Target, dUTP diphosphatase from Eubacteriales: MKEIEVAVEICREGAKLPEYQNEWDSGMDVCAAEDVIIRPNETVIVPTGLKLAIPPGYEIQVRPRSGITLRTPLRISNSPGTIDAGYRDEVGIIITNTSAETGDSTEYYTVDSLGNKQGIYLIRKGDRIAQLVLQEVPRMRLKVVDSVAGIGTNRGGGFGSTGVNEREAKI

Starting nanobody, numbered sequentially along the chain: QVQLQESGGGLVQPGGSLRLSCAASGSISSNYMIGWYRQAPGKQREPVAISFSSAPSQYAEPVKGRFTISRDNAQNKVYLQMNSLKPEDTAVYYCWLQHMPFVQSSWGQGTQVTVSS

Structure prediction before any mutation:
């Protein structure tokens, strides 16, 4: 398995390093570096306490953890988030709480909550809130052409391009 | 950086009352969230009461109806009135502030509240 070294700086007290949870996982789980309260319809940037030096030719994508997405209204707003090779500031996870407004809710839910509970969510310091996926990224060099229709396989179809086949039905 | 300093903790009998105070080193009128957490021995810290600048205050279920959070923006203070105290309320109480949307938290040093006969 190919491994690529990524330099990491811990910039908040007690921040945790990201980790692969299983041998063949595609991403490392990353933790919140602070307690964060997120109200319904609120978007926040959850700090990780990590700064990364990603080598040229690579990026890191911030992707959701499926359990959180399945069982809570928490969403990573810009998933997949992109951390470019030149980015040197603290990694933040942009999270929206998509709950409906619940008025004077008296209960704080967490990443461990079940049943898609609607209300105020507490992310605790140390909660695994996302995964980081290292991705090799070649650079594009564009070649302007008159038409792409004759290059490679044109599968046809898509929105608005299937009309020829539909109109061949009997009158 | 906003600094937070708590006061008003102590020993109290069950059924008694305490008023916690938190003094902020800067204006709290521009903050989105300020309030109180607590941490009992051997437990994780938890939010107790949160004051929002433009929304009703929120309370943890075990303290609802017994605790009241209030603000004095002119003096940059936040208060927690704790009534009908129970042994389960024994904890270190922390004043806490969350800046938004780029989360940066400020914490006080904590004040001990002990409820026992």
């Amino acid at each position: 398995m190919k491994e690529i070294e990524v330099a990491v700086e811990i910039c908040r007290e007690g921040a945790k390093l990201p980790e692969y949870q299983n041998e063949w996982d595609s991403g490392m789980d990353v933790c919140a570096a602070e307690d964060v309260i997120i109200r319904p319809n609120e978007t926040v940037i959850v700090p990780t306490g990590l700064k990364l030096a990603i080598p040229p030719g690579y990026e890191i994508q911030v992707r959701p953890r499926s359990g959180i997405t399945l069982r809570t209204p928490l969403r990573i707003s810009n998933s997949p988030g992109t951390i470019d090779a030149g980015y040197r500031d603290e990694v933040g996870i942009i999270i929206t709480n998509t709950s409906a407004e619940t008025g004077d809710s008296t209960e704080y839910y967490t990443v461990d909550s079940l049943g898609n509970k609607q209300g105020i969510y507490l992310i605790r310091k140390g909660d695994r809130i996302a995964q980081l996926v290292l991705q090799e990224v070649p650079r594009m060099r564009l070649k302007v052409v008159d038409s792409v229709a004759g290059i490679g396989t044109n599968r046809g179809g898509g929105f608005g391009s299937t009309g020829v086949n539909e109109r061949e039905a009997k009158i | 950086q906003v600094q937070l300093q708590e006061s008003g903790g102590g020993l109290v009998q069950p059924g008694g009352s305490l008023r916690l105070s938190c003094a902020a080193s800067g204006s709290i009128s521009s903050n989105y969230m300020i309030g109180w957490y607590r941490q009992a021995p051997g437990k994780q810290r938890e939010p107790v009461a949160i004051s929002f600048s433009s929304a009703p205050s929120q309370y943890a279920e075990p303290v609802k109806g017994r605790f009241t959070i209030s603000r004095d923006n002119a003096q940059n203070k936040v208060y927690l009135q704790m009534n009908s105290l129970k042994p389960e309320d024994t904890a270190v109480y922390y004043c806490w502030l969350q800046h938004m949307p780029f989360v940066q938290s400020s914490w006080g040093q904590g004040t001990q509240v002990t409820v026992s006969s």

All structures and binding outcomes here were predicted by computation, and none was measured experimentally.

## Mutant 1

Changing F to R at position 52 in CDR2 and S to P at position 105 in CDR3 greatly reduced predicted binding. In the template, initially the starting design, F52 lay against target R39, and binder S105 hydrogen-bonded to target E34. The mutant could not be placed reliably. Arginine may have been repelled by R39, and proline lacks serine's hydroxyl, but the two effects were not separated.

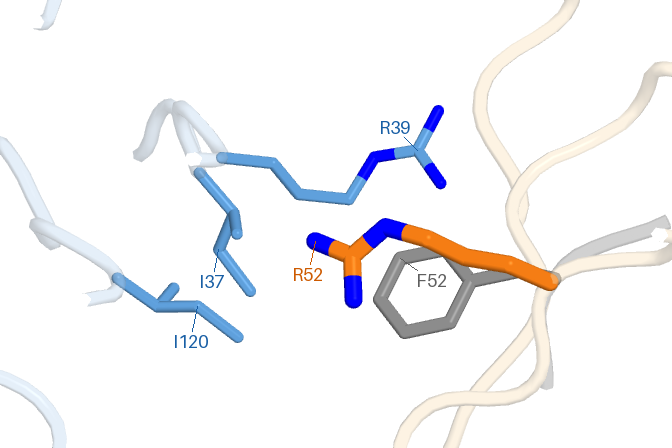
F to R at position 52, overlaid on the template's pose, with the old side chain gray, the new one orange and target I37, R39 and I120 blue. The close-ups each come from a single predicted structure, whose polar contacts are dashed; the text counts only contacts that most of the models share.

## Mutant 2

A to V at position 55 in CDR2, with F to I at position 102 in CDR3, left predicted binding essentially unchanged, and the template was kept. A55 had grazed target R39, whereas V55 made no lasting contact. I102 preserved phenylalanine's contact with target I45, and binder V103 gained one with target V44. Another hydrophobic side chain could apparently serve at 102 in this setting.

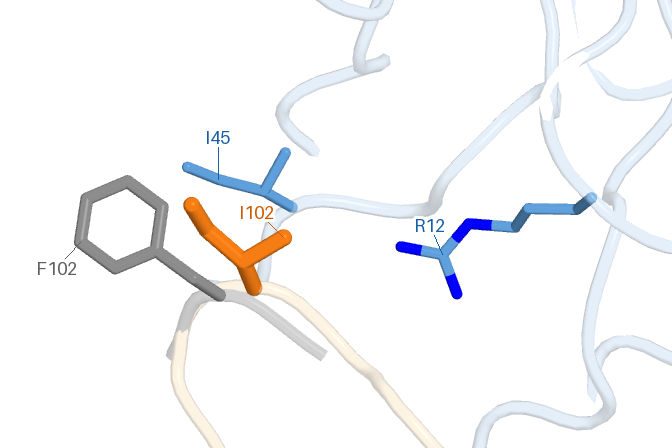
F to I at position 102, with target R12 and I45.

## Mutant 3

P to A at position 56 in CDR2 and P to E at position 101 in CDR3 were together predicted to be severely damaging. P56 had only brushed target D104, while P101 formed a backbone-to-backbone hydrogen bond with target I45. No dependable pose emerged. Proline restricts the backbone, so either replacement could have loosened a binding loop.

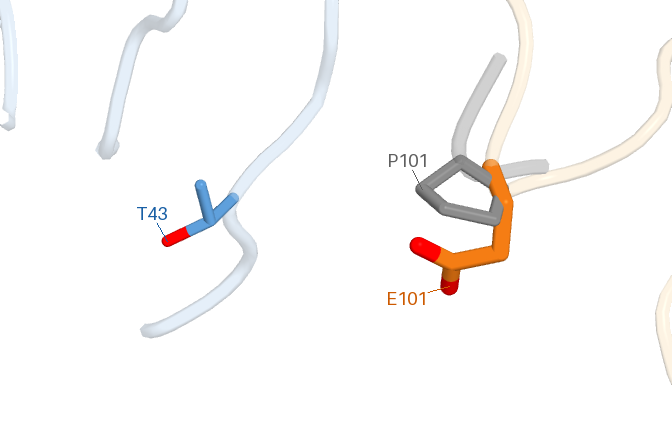
P to E at position 101, overlaid on the template's pose, with target T43.

## Mutant 4

Predicted binding fell sharply with I to V at position 50 in CDR2 and Q to I at position 98 in CDR3. I50 had rested against target I37 and Y108. Q98 had contacted target V36 and hydrogen-bonded to the backbone of target I37. The mutant's pose was uncertain, but an isoleucine side chain cannot make that bond, which offered one plausible explanation.

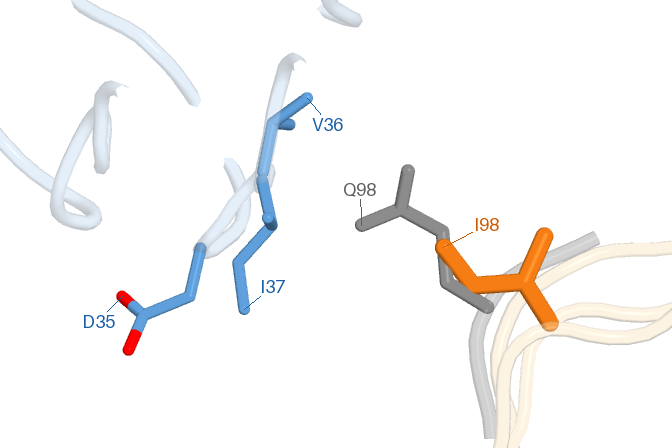
Q to I at position 98, overlaid on the template's pose, with target D35, V36 and I37.

## Mutant 5

Y to N at position 32 in CDR1, combined with Q to T at position 104 in CDR3, was computed to be strongly favorable, and this mutant became the template. Neither residue at 32 made a persistent target contact. Q104 had scarcely reached target R12, whereas T104 hydrogen-bonded to it, and the backbone of binder S105 gained a hydrogen bond to target E34. The short hydroxyl side chain may have anchored this end of CDR3, although an indirect contribution from N32 could not be excluded.

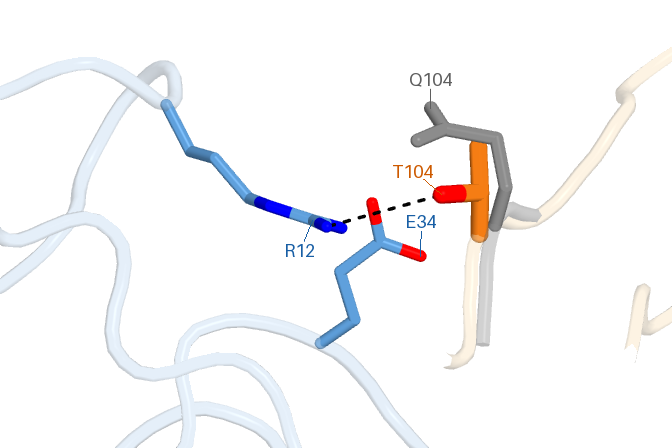
Q to T at position 104, with target R12 and E34.

## Mutant 6

The single edit V to Y at position 103 in CDR3 greatly reduced predicted binding. V103 had nestled among target V36, V44 and P47, with its backbone hydrogen-bonded to target R12 and the backbone of target I45. The mutant had no credible pose. Tyrosine was probably too large for this hydrophobic site and may have displaced the backbone as well.

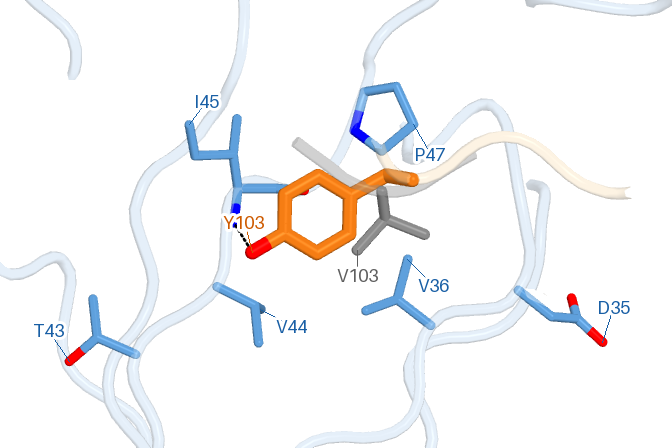
V to Y at position 103, with target D35, V36, T43, V44, I45 and P47.

## Mutant 7

Two CDR2 edits, Q to A at position 58 and Y to L at position 59, improved predicted binding and were carried into the template. Q58 had hydrogen-bonded to the backbone of target S105 and leaned on target Y108 and I120; A58 only skimmed target T106 and I120. Y59 had lightly touched target T106 and Y108, whereas L59 formed a backbone-to-backbone hydrogen bond with T106.

Binder F52 also gained contact with target I37, while binder E61 came near the like-charged target E107. The smaller side chains may together have let the backbones meet, outweighing the lost contacts and possible repulsion.

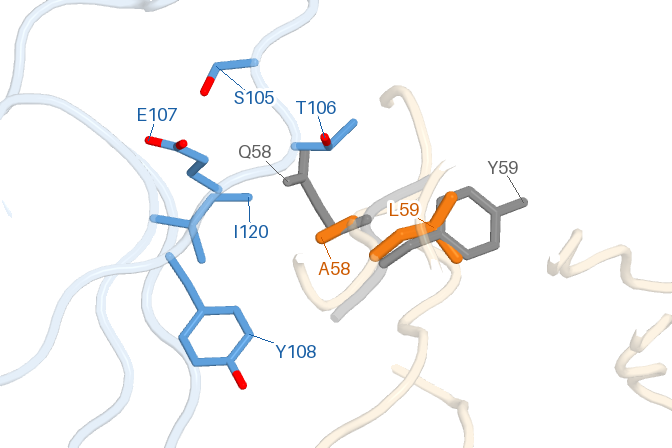
Q to A at position 58 and Y to L at position 59, with target S105, T106, E107, Y108 and I120.

## Mutant 8

In CDR3, P to I at position 101 and F to Y at position 102 were computed to be highly unfavorable. I101 kept the backbone bond to target I45 and added contact with target V44. F102 had covered target I45, P47, E90 and G92; Y102 lost G92 but hydrogen-bonded to E90. Nearby, binder M100 lost contact with target V44, binder V103 with target P47, and binder S105 its bond to target E34. The local gains seemed to come at the expense of the loop's overall fit.

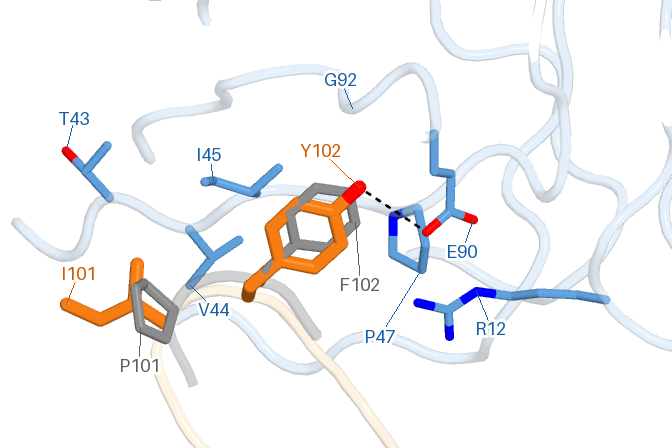
P to I at position 101 and F to Y at position 102, with target R12, T43, V44, I45, P47, E90 and G92.

## Mutant 9

M to V at position 33 in CDR1 was predicted to be tolerated, with no real gain, and was not retained. M33 had reached target I37 and R39, while the shorter valine reached only I37. Binder I50 also lost contact with target I37. These lost contacts appeared to contribute little.

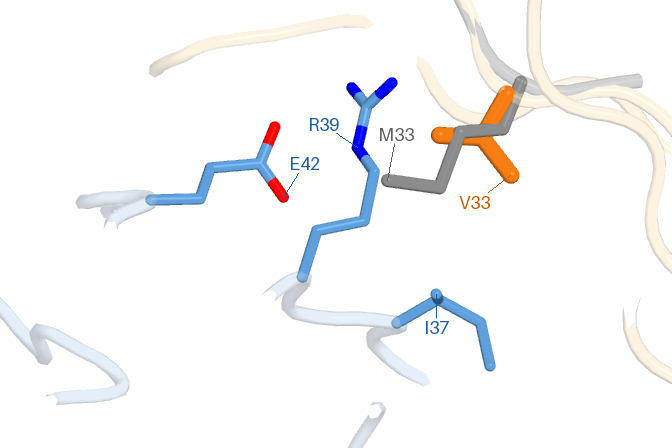
M to V at position 33, with target I37, R39 and E42.

## Mutant 10

Predicted binding was reduced by F to Y at position 52 together with F to L at position 102. Y52 stayed against target R39 and I120 but lost target I37. L102 kept target I45 and P47 but no longer reached E90 or G92. Binder P56 gained contact with target D104, yet reduced coverage at the edited sites may have mattered more.

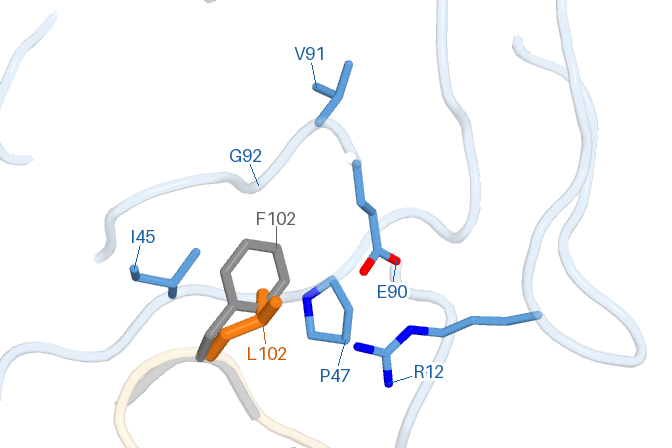
F to L at position 102, with target R12, I45, P47, E90, V91 and G92.

## Mutant 11

On its own, I to V at position 50 left predicted binding about the same, and the template stood. Isoleucine's contact with target I37 gave way to marginal contacts with I37 and Y108, and binder L59 lost its backbone bond to target T106. Neither interaction was therefore indispensable here. This pointed to position 98 as the likelier cause of the loss in mutant 4, although the templates differed.

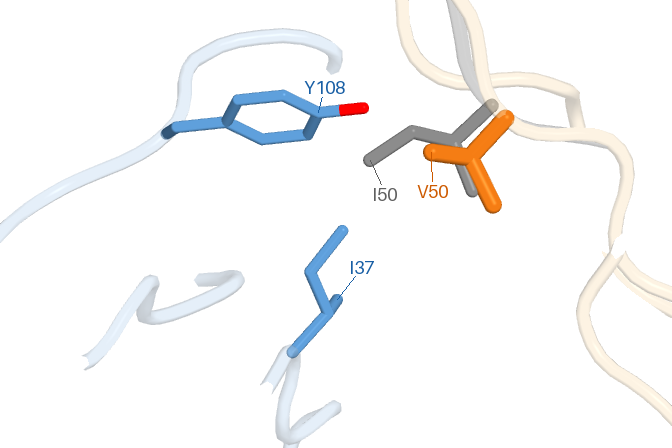
I to V at position 50, with target I37 and Y108.

## Mutant 12

I to L at position 50 with F to N at position 102 was predicted to be very damaging. L50 maintained contact with target I37, but N102 merely grazed target I45 and left the rest of phenylalanine's patch. Binder F52 lost target I37, and binder L59 its bond to target T106. A small polar side chain probably suited this largely hydrophobic patch poorly, though L50 may have contributed by shifting CDR2.

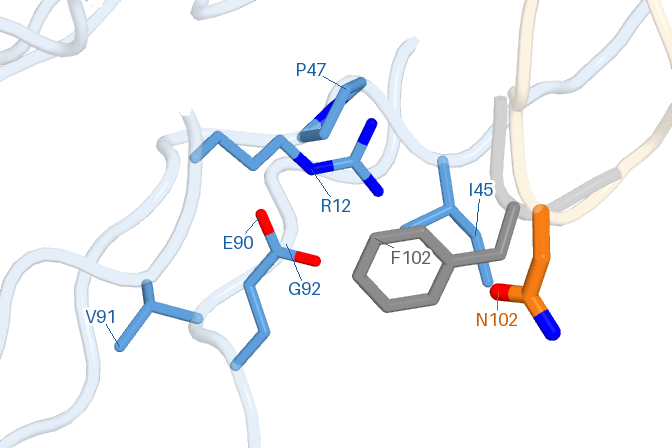
F to N at position 102, with target R12, I45, P47, E90, V91 and G92.

## Mutant 13

Combining S to K at position 57 in CDR2 with P to I at position 101 greatly reduced predicted binding. Position 57 exchanged a glancing contact with target T106 for one with target S105, and I101 retained the backbone bond to target I45. Binder F52 lost target I37, and binder M100 lost target V44, as in mutant 8. Proline may have helped position its neighbor, but these modest changes did not fully explain so large a drop.

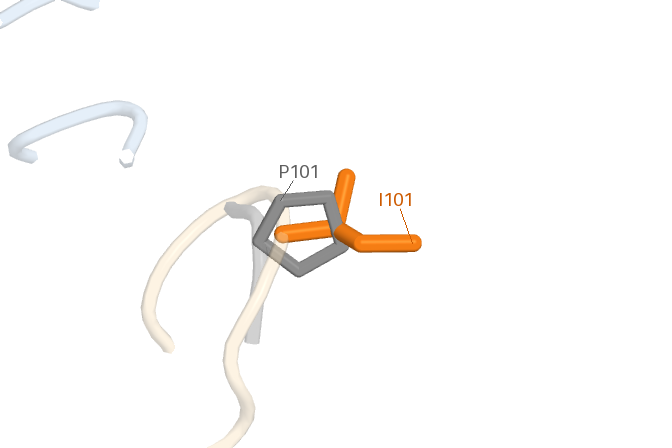
P to I at position 101, with no target residue near enough to be drawn.

## Mutant 14

A to T at position 58 and F to L at position 102 were computed to be strongly unfavorable. Unlike alanine, T58 lay against target Y108 and hydrogen-bonded to it, but binder L59 lost its backbone bond to target T106. L102 again fell short of target E90 and G92. The new hydrogen bond evidently did not compensate, and neither edit could be singled out as the cause.

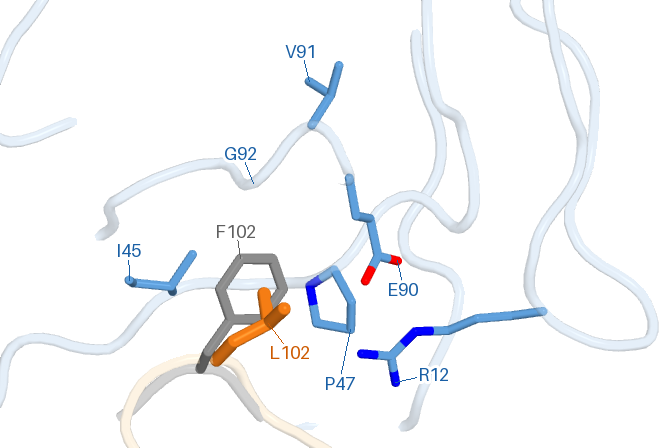
F to L at position 102, with target R12, I45, P47, E90, V91 and G92.

## Mutant 15

Predicted binding dropped steeply with I to V at position 50 and S to Y at position 105. V50 contacted target Y108 instead of I37, and binder F52 also lost I37. Y105 gave up serine's hydrogen bond to target E34, instead lying against target D35 and bonding to its backbone. Because V50 alone had been tolerated on this template, the bulky tyrosine was the likely cause, by itself or in combination.

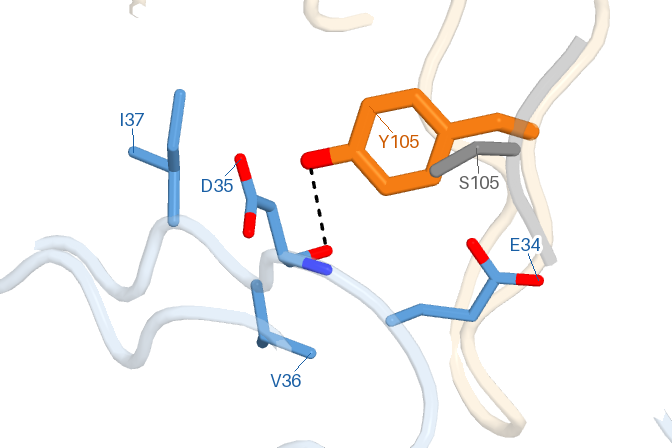
S to Y at position 105, with target E34, D35, V36 and I37.

## Mutant 16

M to H at position 33 was predicted to be advantageous, and this mutant became the template. H33 kept methionine's contacts with target I37 and R39 and added a hydrogen bond to target E42. Binder A55 settled against target R39, while binder I50 lost target I37. As valine had brought no gain here, the benefit plausibly came from a ring that could both fill the site and bond to the carboxylate.

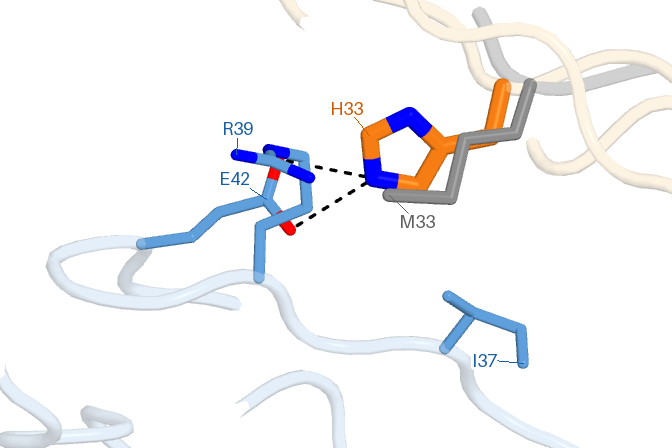
M to H at position 33, with target I37, R39 and E42.

## Mutant 17

S to K at position 57 with P to V at position 101 reduced predicted binding and was not retained. K57 again brushed target S105 instead of T106. V101 kept the backbone bond to target I45 and added contacts with target V44 and I45, but binder H33 lost target I37. The extra hydrophobic contact did not offset what was lost, possibly including proline's rigidity.

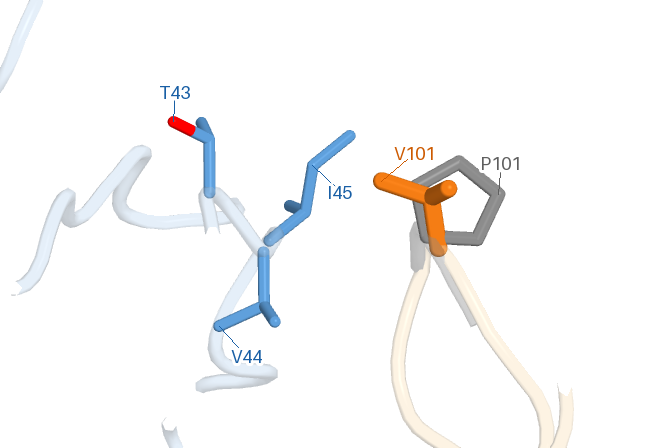
P to V at position 101, with target T43, V44 and I45.

## Overall design and target preferences

Mutant 16 was the best design, with a confidently modelled interface and predicted binding greatly improved over the start. It carried Y to N at position 32, M to H at position 33, Q to A at position 58, Y to L at position 59 and Q to T at position 104.

Final sequence: QVQLQESGGGLVQPGGSLRLSCAASGSISSNNHIGWYRQAPGKQREPVAISFSSAPSALAEPVKGRFTISRDNAQNKVYLQMNSLKPEDTAVYYCWLQHMPFVTSSWGQGTQVTVSS

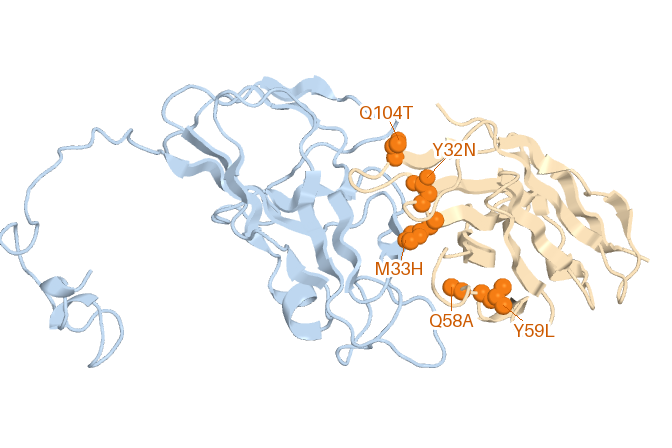
The final complex, with the target pale blue, the binder pale orange and side chains that differ from the start as orange spheres.

The predictions favored a closely fitted CDR3 whose backbone paired with target I45 at binder positions 101 and 103. Position 103 suited a compact hydrophobic side chain among target V36, V44 and P47. Phenylalanine at 102 gave broad coverage from target I45 to G92, although isoleucine was tolerated early on. Small hydroxyl residues at 104 and 105 bonded to target R12 and E34, and glutamine at 98 to the backbone of target I37. Every mutant lacking P101 fared worse, though each carried another edit.

Outside CDR3, the predictions favored histidine at 33 facing target E42, phenylalanine at 52 across target I37, R39 and I120, and the A58 and L59 pair beside target T106. Position 50 accepted isoleucine or valine. Binder Y37, P47, K64, W96 and M100 also contacted the target but were never varied.

The clearest feature to avoid was a bulky side chain at 103, and probably at 105. Paired edits also cautioned against arginine at 52, lysine at 57, isoleucine at 98, and leucine, asparagine or tyrosine at 102. Added contacts were not enough to improve predicted binding when interactions elsewhere were lost along the CDR3 loop.